Student: The target is a DDE transposase family protein from Bacteroidota. Its helices mix oily side chains with charged ones, so how does a binder cover the first without stranding the second away from water?

The target sequence: MSAAQTIADKQFLAKILFTTQKLDQKIVAKRVGISETTMSKWVNEFGWKNLRNRLLVGKEQILSDFYEELEEINESIKDKPKGKRYADTKLGDVRIKLTASIRNLETEMSIADIVGAGMRFIKFLQYKGDMNQVNDFTELWNDFIHAELKK

The starting minibinder, 84 residues long: NEEEKEKEIDQKMIKVFSLFRRYQESGDPELLKQFANAFLELATESGDEMSDDQQELVYNLFQNAFKYLSNEDVAEIFRLIAQI

Predicted starting complex, target first:
Amino acid sequence: MSAAQTIADKQFLAKILFTTQKLDQKIVAKRVGISETTMSKWVNEFGWKNLRNRLLVGKEQILSDFYEELEEINESIKDKPKGKRYADTKLGDVRIKLTASIRNLETEMSIADIVGAGMRFIKFLQYKGDMNQVNDFTELWNDFIHAELKK
Amino acid sequence: NEEEKEKEIDQKMIKVFSLFRRYQESGDPELLKQFANAFLELATESGDEMSDDQQELVYNLFQNAFKYLSNEDVAEIFRLIAQI
């Protein structure tokens, strides 16, 4: 393995650790076996802070946007004169749909979450020592994953 | 000591994730299979040697790496692991 390949491999793991686990640069540098100076250079040079924000923002950004819109609706109602602080029909419909969307999204699990949960449960079953249970669960969970993919 | 074992596991993780990097560069489905197999090998064969903290790191890292993959690729990783 060449020195250039070793550096590329360390850089890739550092990228994954930093962008997906919200670890401090110091901790990532220690785990990957690089200096904090090198880590800081990579974070800045390759824009990993922006990448981390994009990777973490998906569902959470959508929820944040929904909550912000709901807050604006509630504030607009509060700004009305006393005795008229209620939503009109159009705003009431938006608020109902927004609340339903928030509840649906807050209870939804991503495919990555579902796969991760299955992998952790397989580890639990392996600790208990019955490989037939491991195989049976794994087959069923795979079927469940594919059912979820088709939604 | 614990610090040397932690470094050894970190070195193994670097090697496992090099397969993942090469998959992202080439799109070669064999590399995705090799990554899944290498992760499984790390989790099972090295599991007794890992502290609870190291095990948590390995599983969280693997699960979070899925953010770089499509839902179809993530489901395929699980299917490959299921073939044990």
């Amino acid at each position: 393995m060449s020195a250039a390949q070793t550096i590329a491999d360390k850089q890739f793991l550092a990228k994954i650790l930093f962008t997906t686990q919200k670890l401090d640069q110091k901790i990532v540098a220690k785990r990957v076996g690089i200096s904090e100076t090198t880590m800081s250079k990579w974070v800045n040079e390759f824009g990993w802070k922006n990448l981390r924000n994009r990777l973490l923002v998906g569902k959470e950004q959508i929820l944040s946007d929904f909550y912000e819109e709901l807050e604006e609706i509630n504030e607009s109602i509060k700004d009305k004169p006393k005795g008229k602080r209620y939503a009109d029909t159009k705003l009431g419909d938006v608020r109902i749909k927004l609340t339903a969307s928030i509840r649906n999204l807050e209870t939804e699990m991503s495919i990555a979450d579902i796969v991760g949960a299955g992998m952790r449960f397989i580890k639990f079953l392996q600790y208990k020592g019955d490989m037939n249970q491991v195989n049976d669960f794994t087959e069923l969970w795979n079927d469940f994953i594919h059912a979820e993919l088709k939604k | 000591n614990e610090e040397e074992k932690e470094k050894e596991i970190d070195q193994k993780m670097i090697k496992v994730f090099s397969l993942f990097r090469r998959y992202q560069e080439s799109g070669d489905p064999e590399l995705l299979k090799q990554f899944a197999n290498a992760f499984l090998e790390l989790a099972t064969e090295s599991g007794d040697e890992m502290s609870d903290d190291q095990q948590e790191l390995v599983y969280n890292l693997f699960q979070n790496a899925f953010k770089y993959l499509s839902n179809e690729d993530v489901a395929e990783i699980f299917r490959l692991i299921a073939q044990i």

Tutor: We can compare each variant with the incumbent, the best design so far. All structures and outcomes here are computed predictions, with no binding measurements behind them.

Student: True or false: I to K at position 14, with F to I at position 78, would favor binding.

Tutor: False; predicted binding falls sharply, and no reliable pose remains. Binder I14 originally rests on target D9, K10 and L13, while binder F78 fills a patch including target M119, I122 and W141. Either the added charge or the lost ring could be responsible.

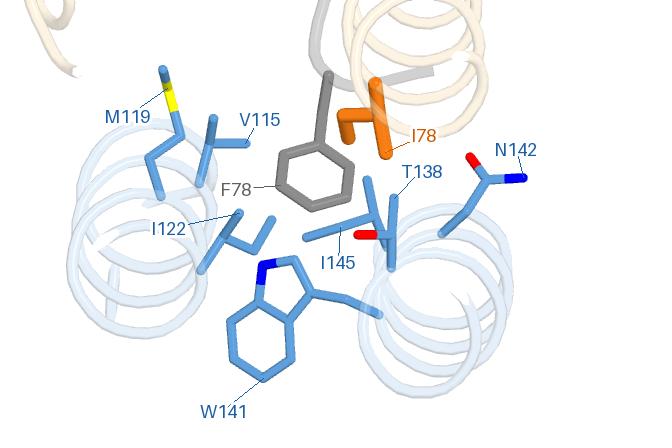
F to I at position 78 near target M119, I122 and W141, with the old side chain gray, the new orange and target residues blue. Each close-up shows one of several predicted models, with close polar atoms joined by dashes; only those that persist from model to model count as bonds in the text.

Student: Would S to G at position 18, with N to D at position 60, be a step backward?

Tutor: No, a predicted step forward, and both carry on. At binder position 60, a hydrogen bond to target R120 becomes a salt bridge. Binder G18 only grazes target D9, which pairs with binder R22. Better charge pairing plausibly helps, though neither change is isolated.

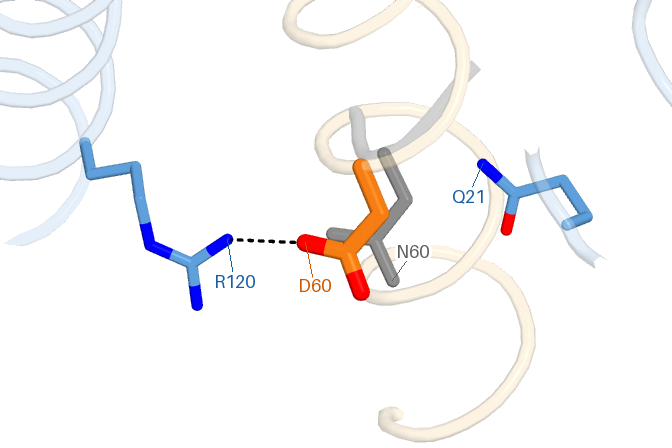
N to D at position 60, with target Q21 and R120.

Student: Does M to L at position 13 improve binding?

Tutor: No; modelled binding is about level, so the incumbent stays. Leucine packs against target L13, which methionine only brushes, without evident benefit.

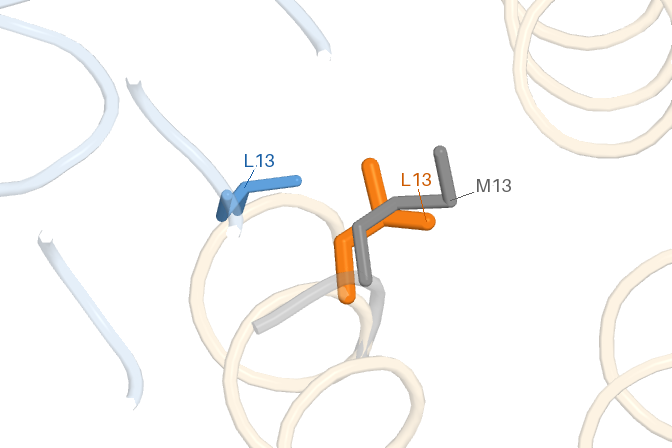
M to L at position 13, with target L13.

Student: True or false: F to V at position 17, with N to Q at position 64, would favor binding.

Tutor: False; the pair is predicted to weaken it. Valine keeps target F12 and L13 but loses I16, while glutamine still meets target T20. The smaller hydrophobic side chain may cover too little.

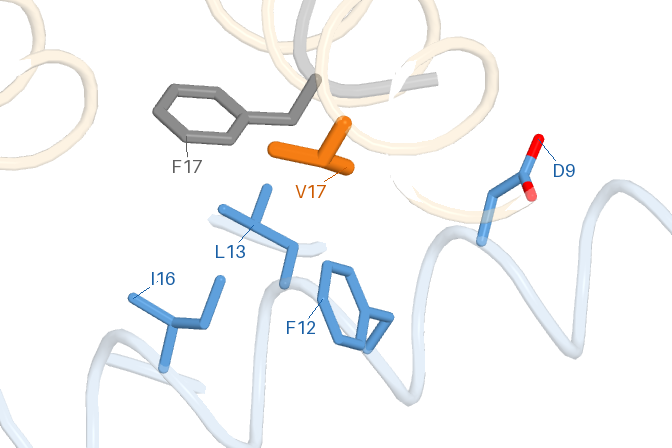
F to V at position 17, with target F12, L13 and I16.

Student: Would F to Q at position 39, E to L at 72 and A to G at 75 set the binder back?

Tutor: Yes, predicted binding worsens greatly, with no dependable pose. In the incumbent, binder F39 covers target M119; binder A75 sits on target L149, which binder E72 skims. Lost hydrophobic packing or a helix loosened by glycine could explain it.

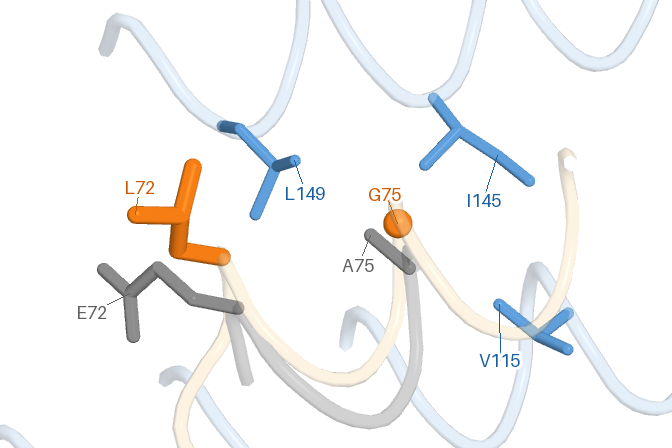
A to G at position 75 and E to L at 72, with target V115, I145 and L149.

Student: Is N to S at position 64 an improvement?

Tutor: No; it is predicted to be neither better nor worse, and is dropped. Serine keeps target T20 and hydrogen bonds to target Q21, but binder L61 loses its contact there, perhaps an even trade.

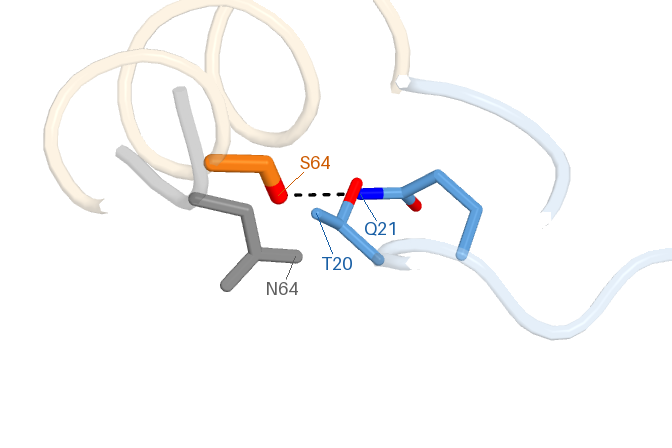
N to S at position 64, with target T20 and Q21.

Student: True or false: F to P at position 17, F to Y at 20 and Y to R at 59 would favor binding.

Tutor: False; computed binding declines. Proline keeps target F12 but loses L13 and I16, tyrosine leaves target F12, and arginine gives up target M119 and K123. Aromatic packing shrinks in three places, and proline may also distort the helix.

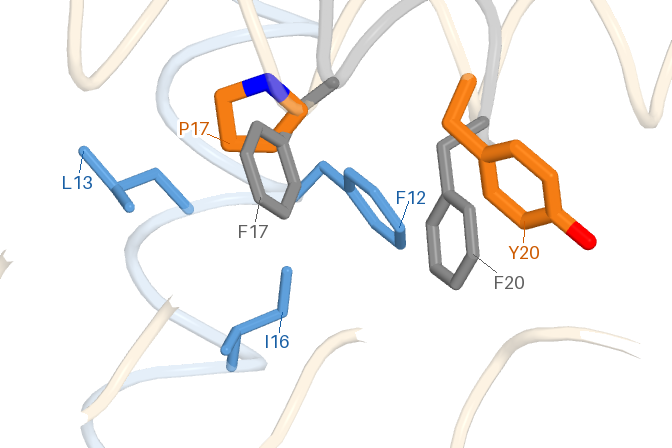
F to P at position 17 and F to Y at 20, with target F12, L13 and I16.

Student: Would F to K at position 66 be a step backward?

Tutor: Yes, binding is expected to worsen. Lysine keeps target A112 and forms a salt bridge with D113, but loses V115 and M119. The charge pair apparently cannot repay that nonpolar packing.

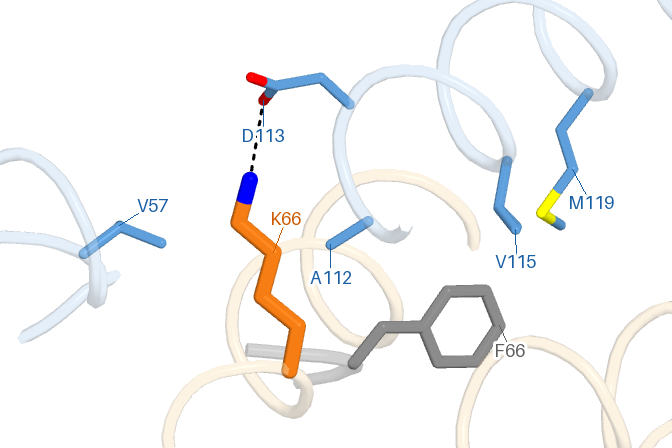
F to K at position 66, with target A112, D113, V115 and M119.

Student: Does E to D at position 56, with L to V at 57, improve binding?

Tutor: No; the prediction hardly moves, and neither is kept. Aspartate holds target R120 and adds a salt bridge to K123, while valine largely withdraws from target R31. These effects may cancel.

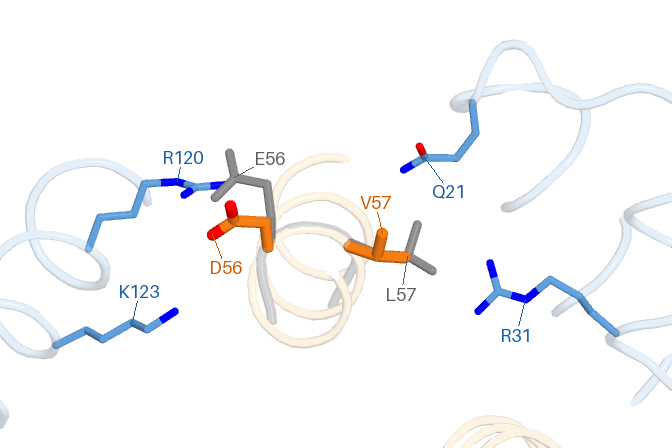
E to D at position 56 and L to V at 57, with target R31, R120 and K123.

Student: True or false: F to N at position 17, with F to M at 20, would favor binding.

Tutor: False; modelled binding weakens. Both still touch target F12, but asparagine misses L13 and I16. A small polar group seems a poor match for that oily surface.

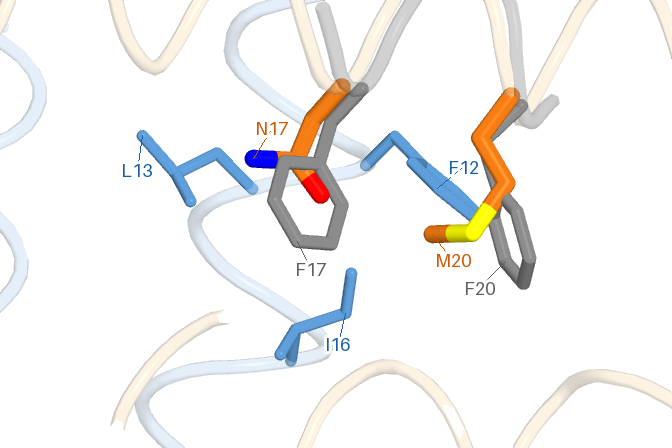
F to N at position 17 and F to M at 20, with target F12, L13 and I16.

Student: Would Q to E at position 63, with N to A at 71, be a setback?

Tutor: Yes, a large predicted one, leaving the pose uncertain. Beforehand, binder Q63 lightly touches target D113 and R120, among others, and binder N71 leans on target I111. These contacts cannot tell us which change does the damage.

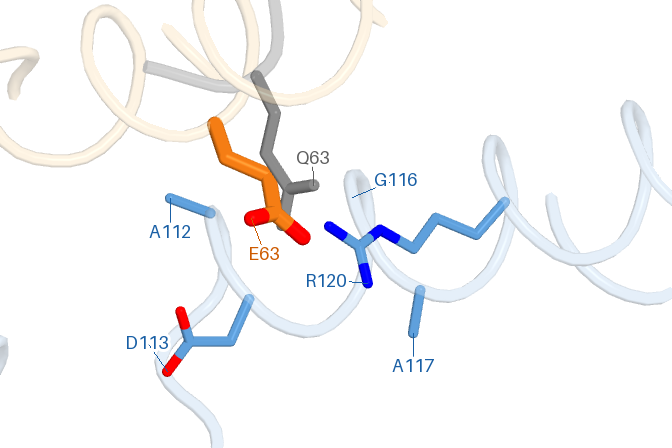
Q to E at position 63, with target D113, G116 and R120.

Student: Does A to F at position 75 represent an improvement?

Tutor: No, a severe predicted regression, with no trustworthy pose. Alanine fits against target L149, probably leaving too little room for a ring.

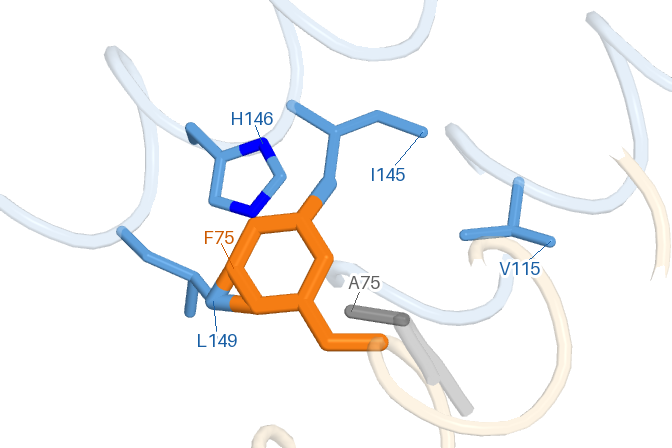
A to F at position 75, with target V115, I145, H146 and L149.

Student: True or false: I to D at position 14 would favor binding.

Tutor: False; it is predicted to disfavor binding strongly, and no convincing complex emerges. Isoleucine nestles among target D9, K10, L13 and V32. Aspartate would likely bury a charge there, beside another acid.

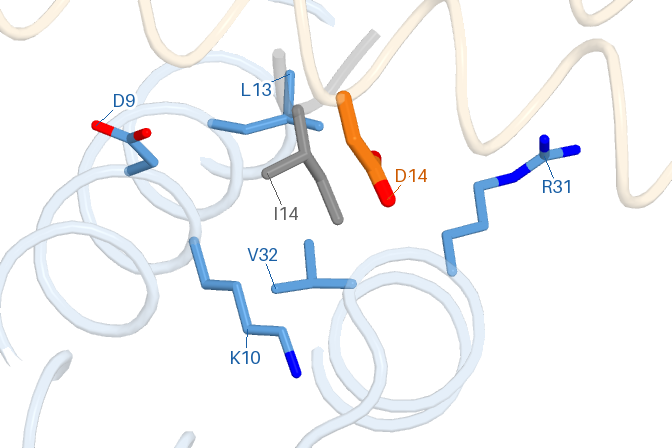
I to D at position 14, laid onto the earlier design's pose, with target D9, K10, L13 and V32.

Student: Would F to L at position 66 be a step backward?

Tutor: No, a computed step forward, giving a new incumbent. Leucine keeps target A112 and releases V115 and M119, while binder F62 takes up target M119. Unlike lysine, leucine keeps this spot nonpolar, which may let its neighbors settle better.

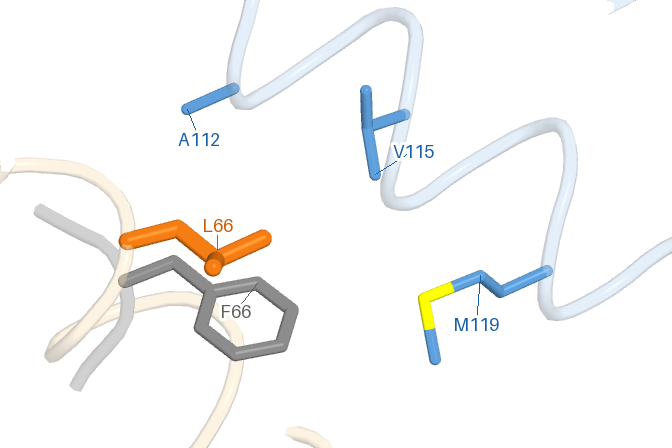
F to L at position 66, with target A112, V115 and M119.

Student: Do D to K at position 52, Q to N at 54 and Q to E at 63 improve binding?

Tutor: Yes, a predicted improvement, and all three are kept. Binder E63 trades hydrogen bonds to target A112 and D113 for a salt bridge with R120. Binder N54 gains a hydrogen bond to target R31; binder position 52 has no lasting contact either way. The earlier failure with binder E63 may therefore reflect losing N71, though the backgrounds differ.

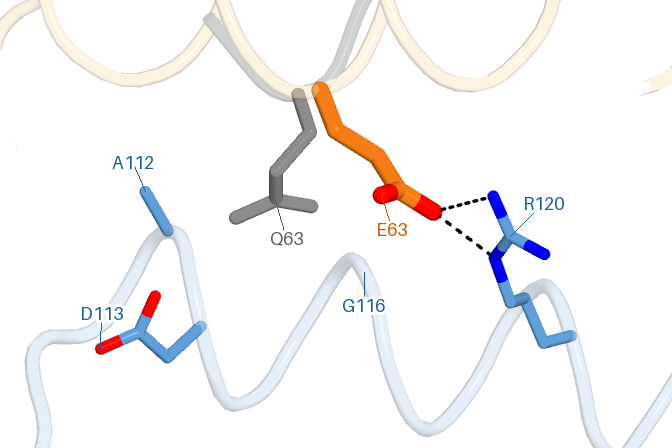
Q to E at position 63, with target A112, D113 and R120.

Student: True or false: F to S at position 62, with N to S at 64, would favor binding.

Tutor: False; predicted binding drops steeply. Binder S62 loses target M119, binder S64 swaps target T20 for Q21, and binder E56 and D60 lose their bridges to target R120. Serine at 64 alone is neutral in an earlier background, so suspicion falls on the missing ring.

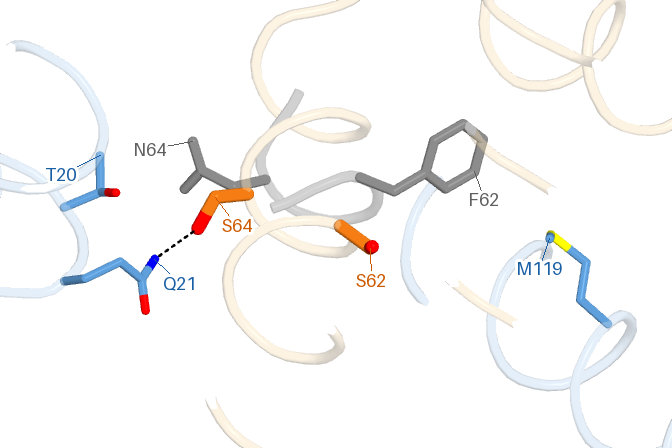
N to S at position 64 and F to S at 62, with target T20, Q21 and M119.

Student: Would R to S at position 79, with I to Q at 84, be a step backward?

Tutor: No, modelled binding advances, and this becomes the incumbent. Serine hydrogen bonds to target N142, which arginine only grazes, while glutamine lets go of target T138 and N142. Binder F17 also loses target I16, and binder F39 and F62 lose target M119, so the contacts explain the gain poorly.

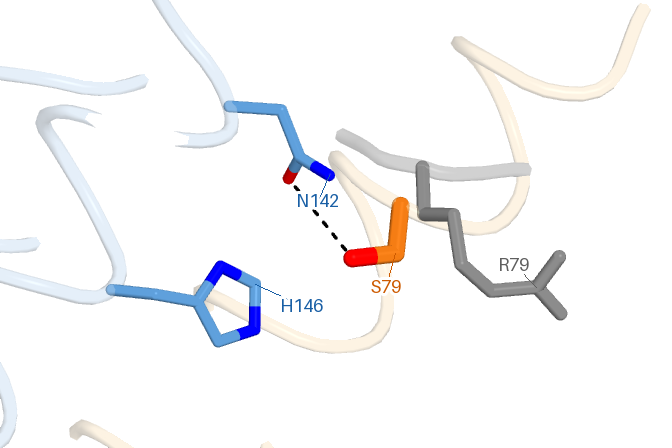
R to S at position 79, with target N142 and H146.

Student: Do Q to R at position 55, Y to F at 68 and A to T at 82 improve binding?

Tutor: No, a predicted regression. Arginine brings positive charge near target K123, and binder position 68 has no stable contact before or after. Threonine packs against target T138, but binder F78 loses that contact and binder S79 loses its hydrogen bond. Repulsion or crowding could contribute.

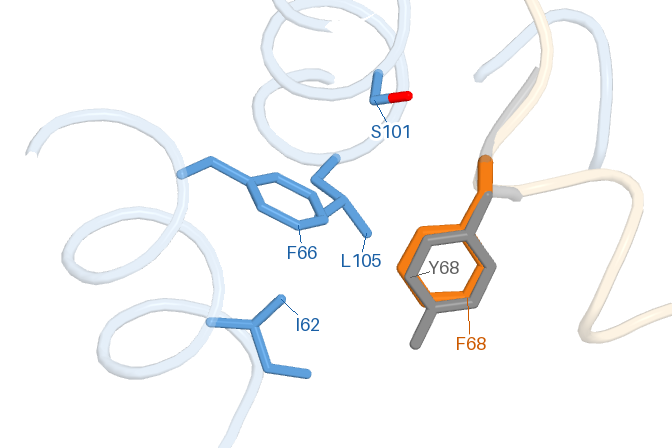
Y to F at position 68, the old binder laid onto the new pose, with target I62, F66, S101 and L105.

Student: Which design is best overall?

Tutor: The incumbent, carrying G18, K52, N54, D60, E63, L66, S79 and Q84, is predicted to bind far better than the start.

Its sequence: NEEEKEKEIDQKMIKVFGLFRRYQESGDPELLKQFANAFLELATESGDEMSKDNQELVYDLFENALKYLSNEDVAEIFSLIAQQ

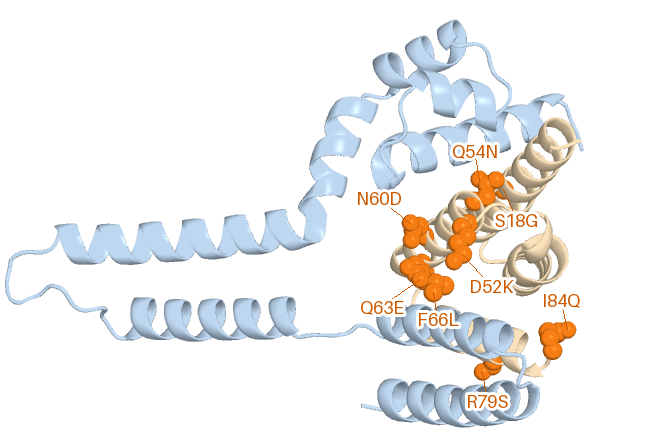
The whole final complex, target pale blue and binder pale orange, with side chains that differ from the start as orange spheres.

Student: What does this target want from a binder?

Tutor: The predictions favor hydrophobic side chains on two patches. Binder I14, F17, F20 and L61 cover the region around target F12, L13 and I16, while binder L66, V74 and F78 cover the one around target V115. Binder position 75 suits a small alanine against target L149.

Around these, they favor complementary polar groups, though mostly on evidence from combined changes: binder acids at 56, 60 and 63 around target R120, binder arginines at 21 and 22 beside target D9, and hydrogen bonds from binder N54 and S79 to target R31 and N142. In the binder, they argue against charge at 14, lysine at 66 and bulk at 75, and, less directly, against removing the rings at 17, 62 and 78.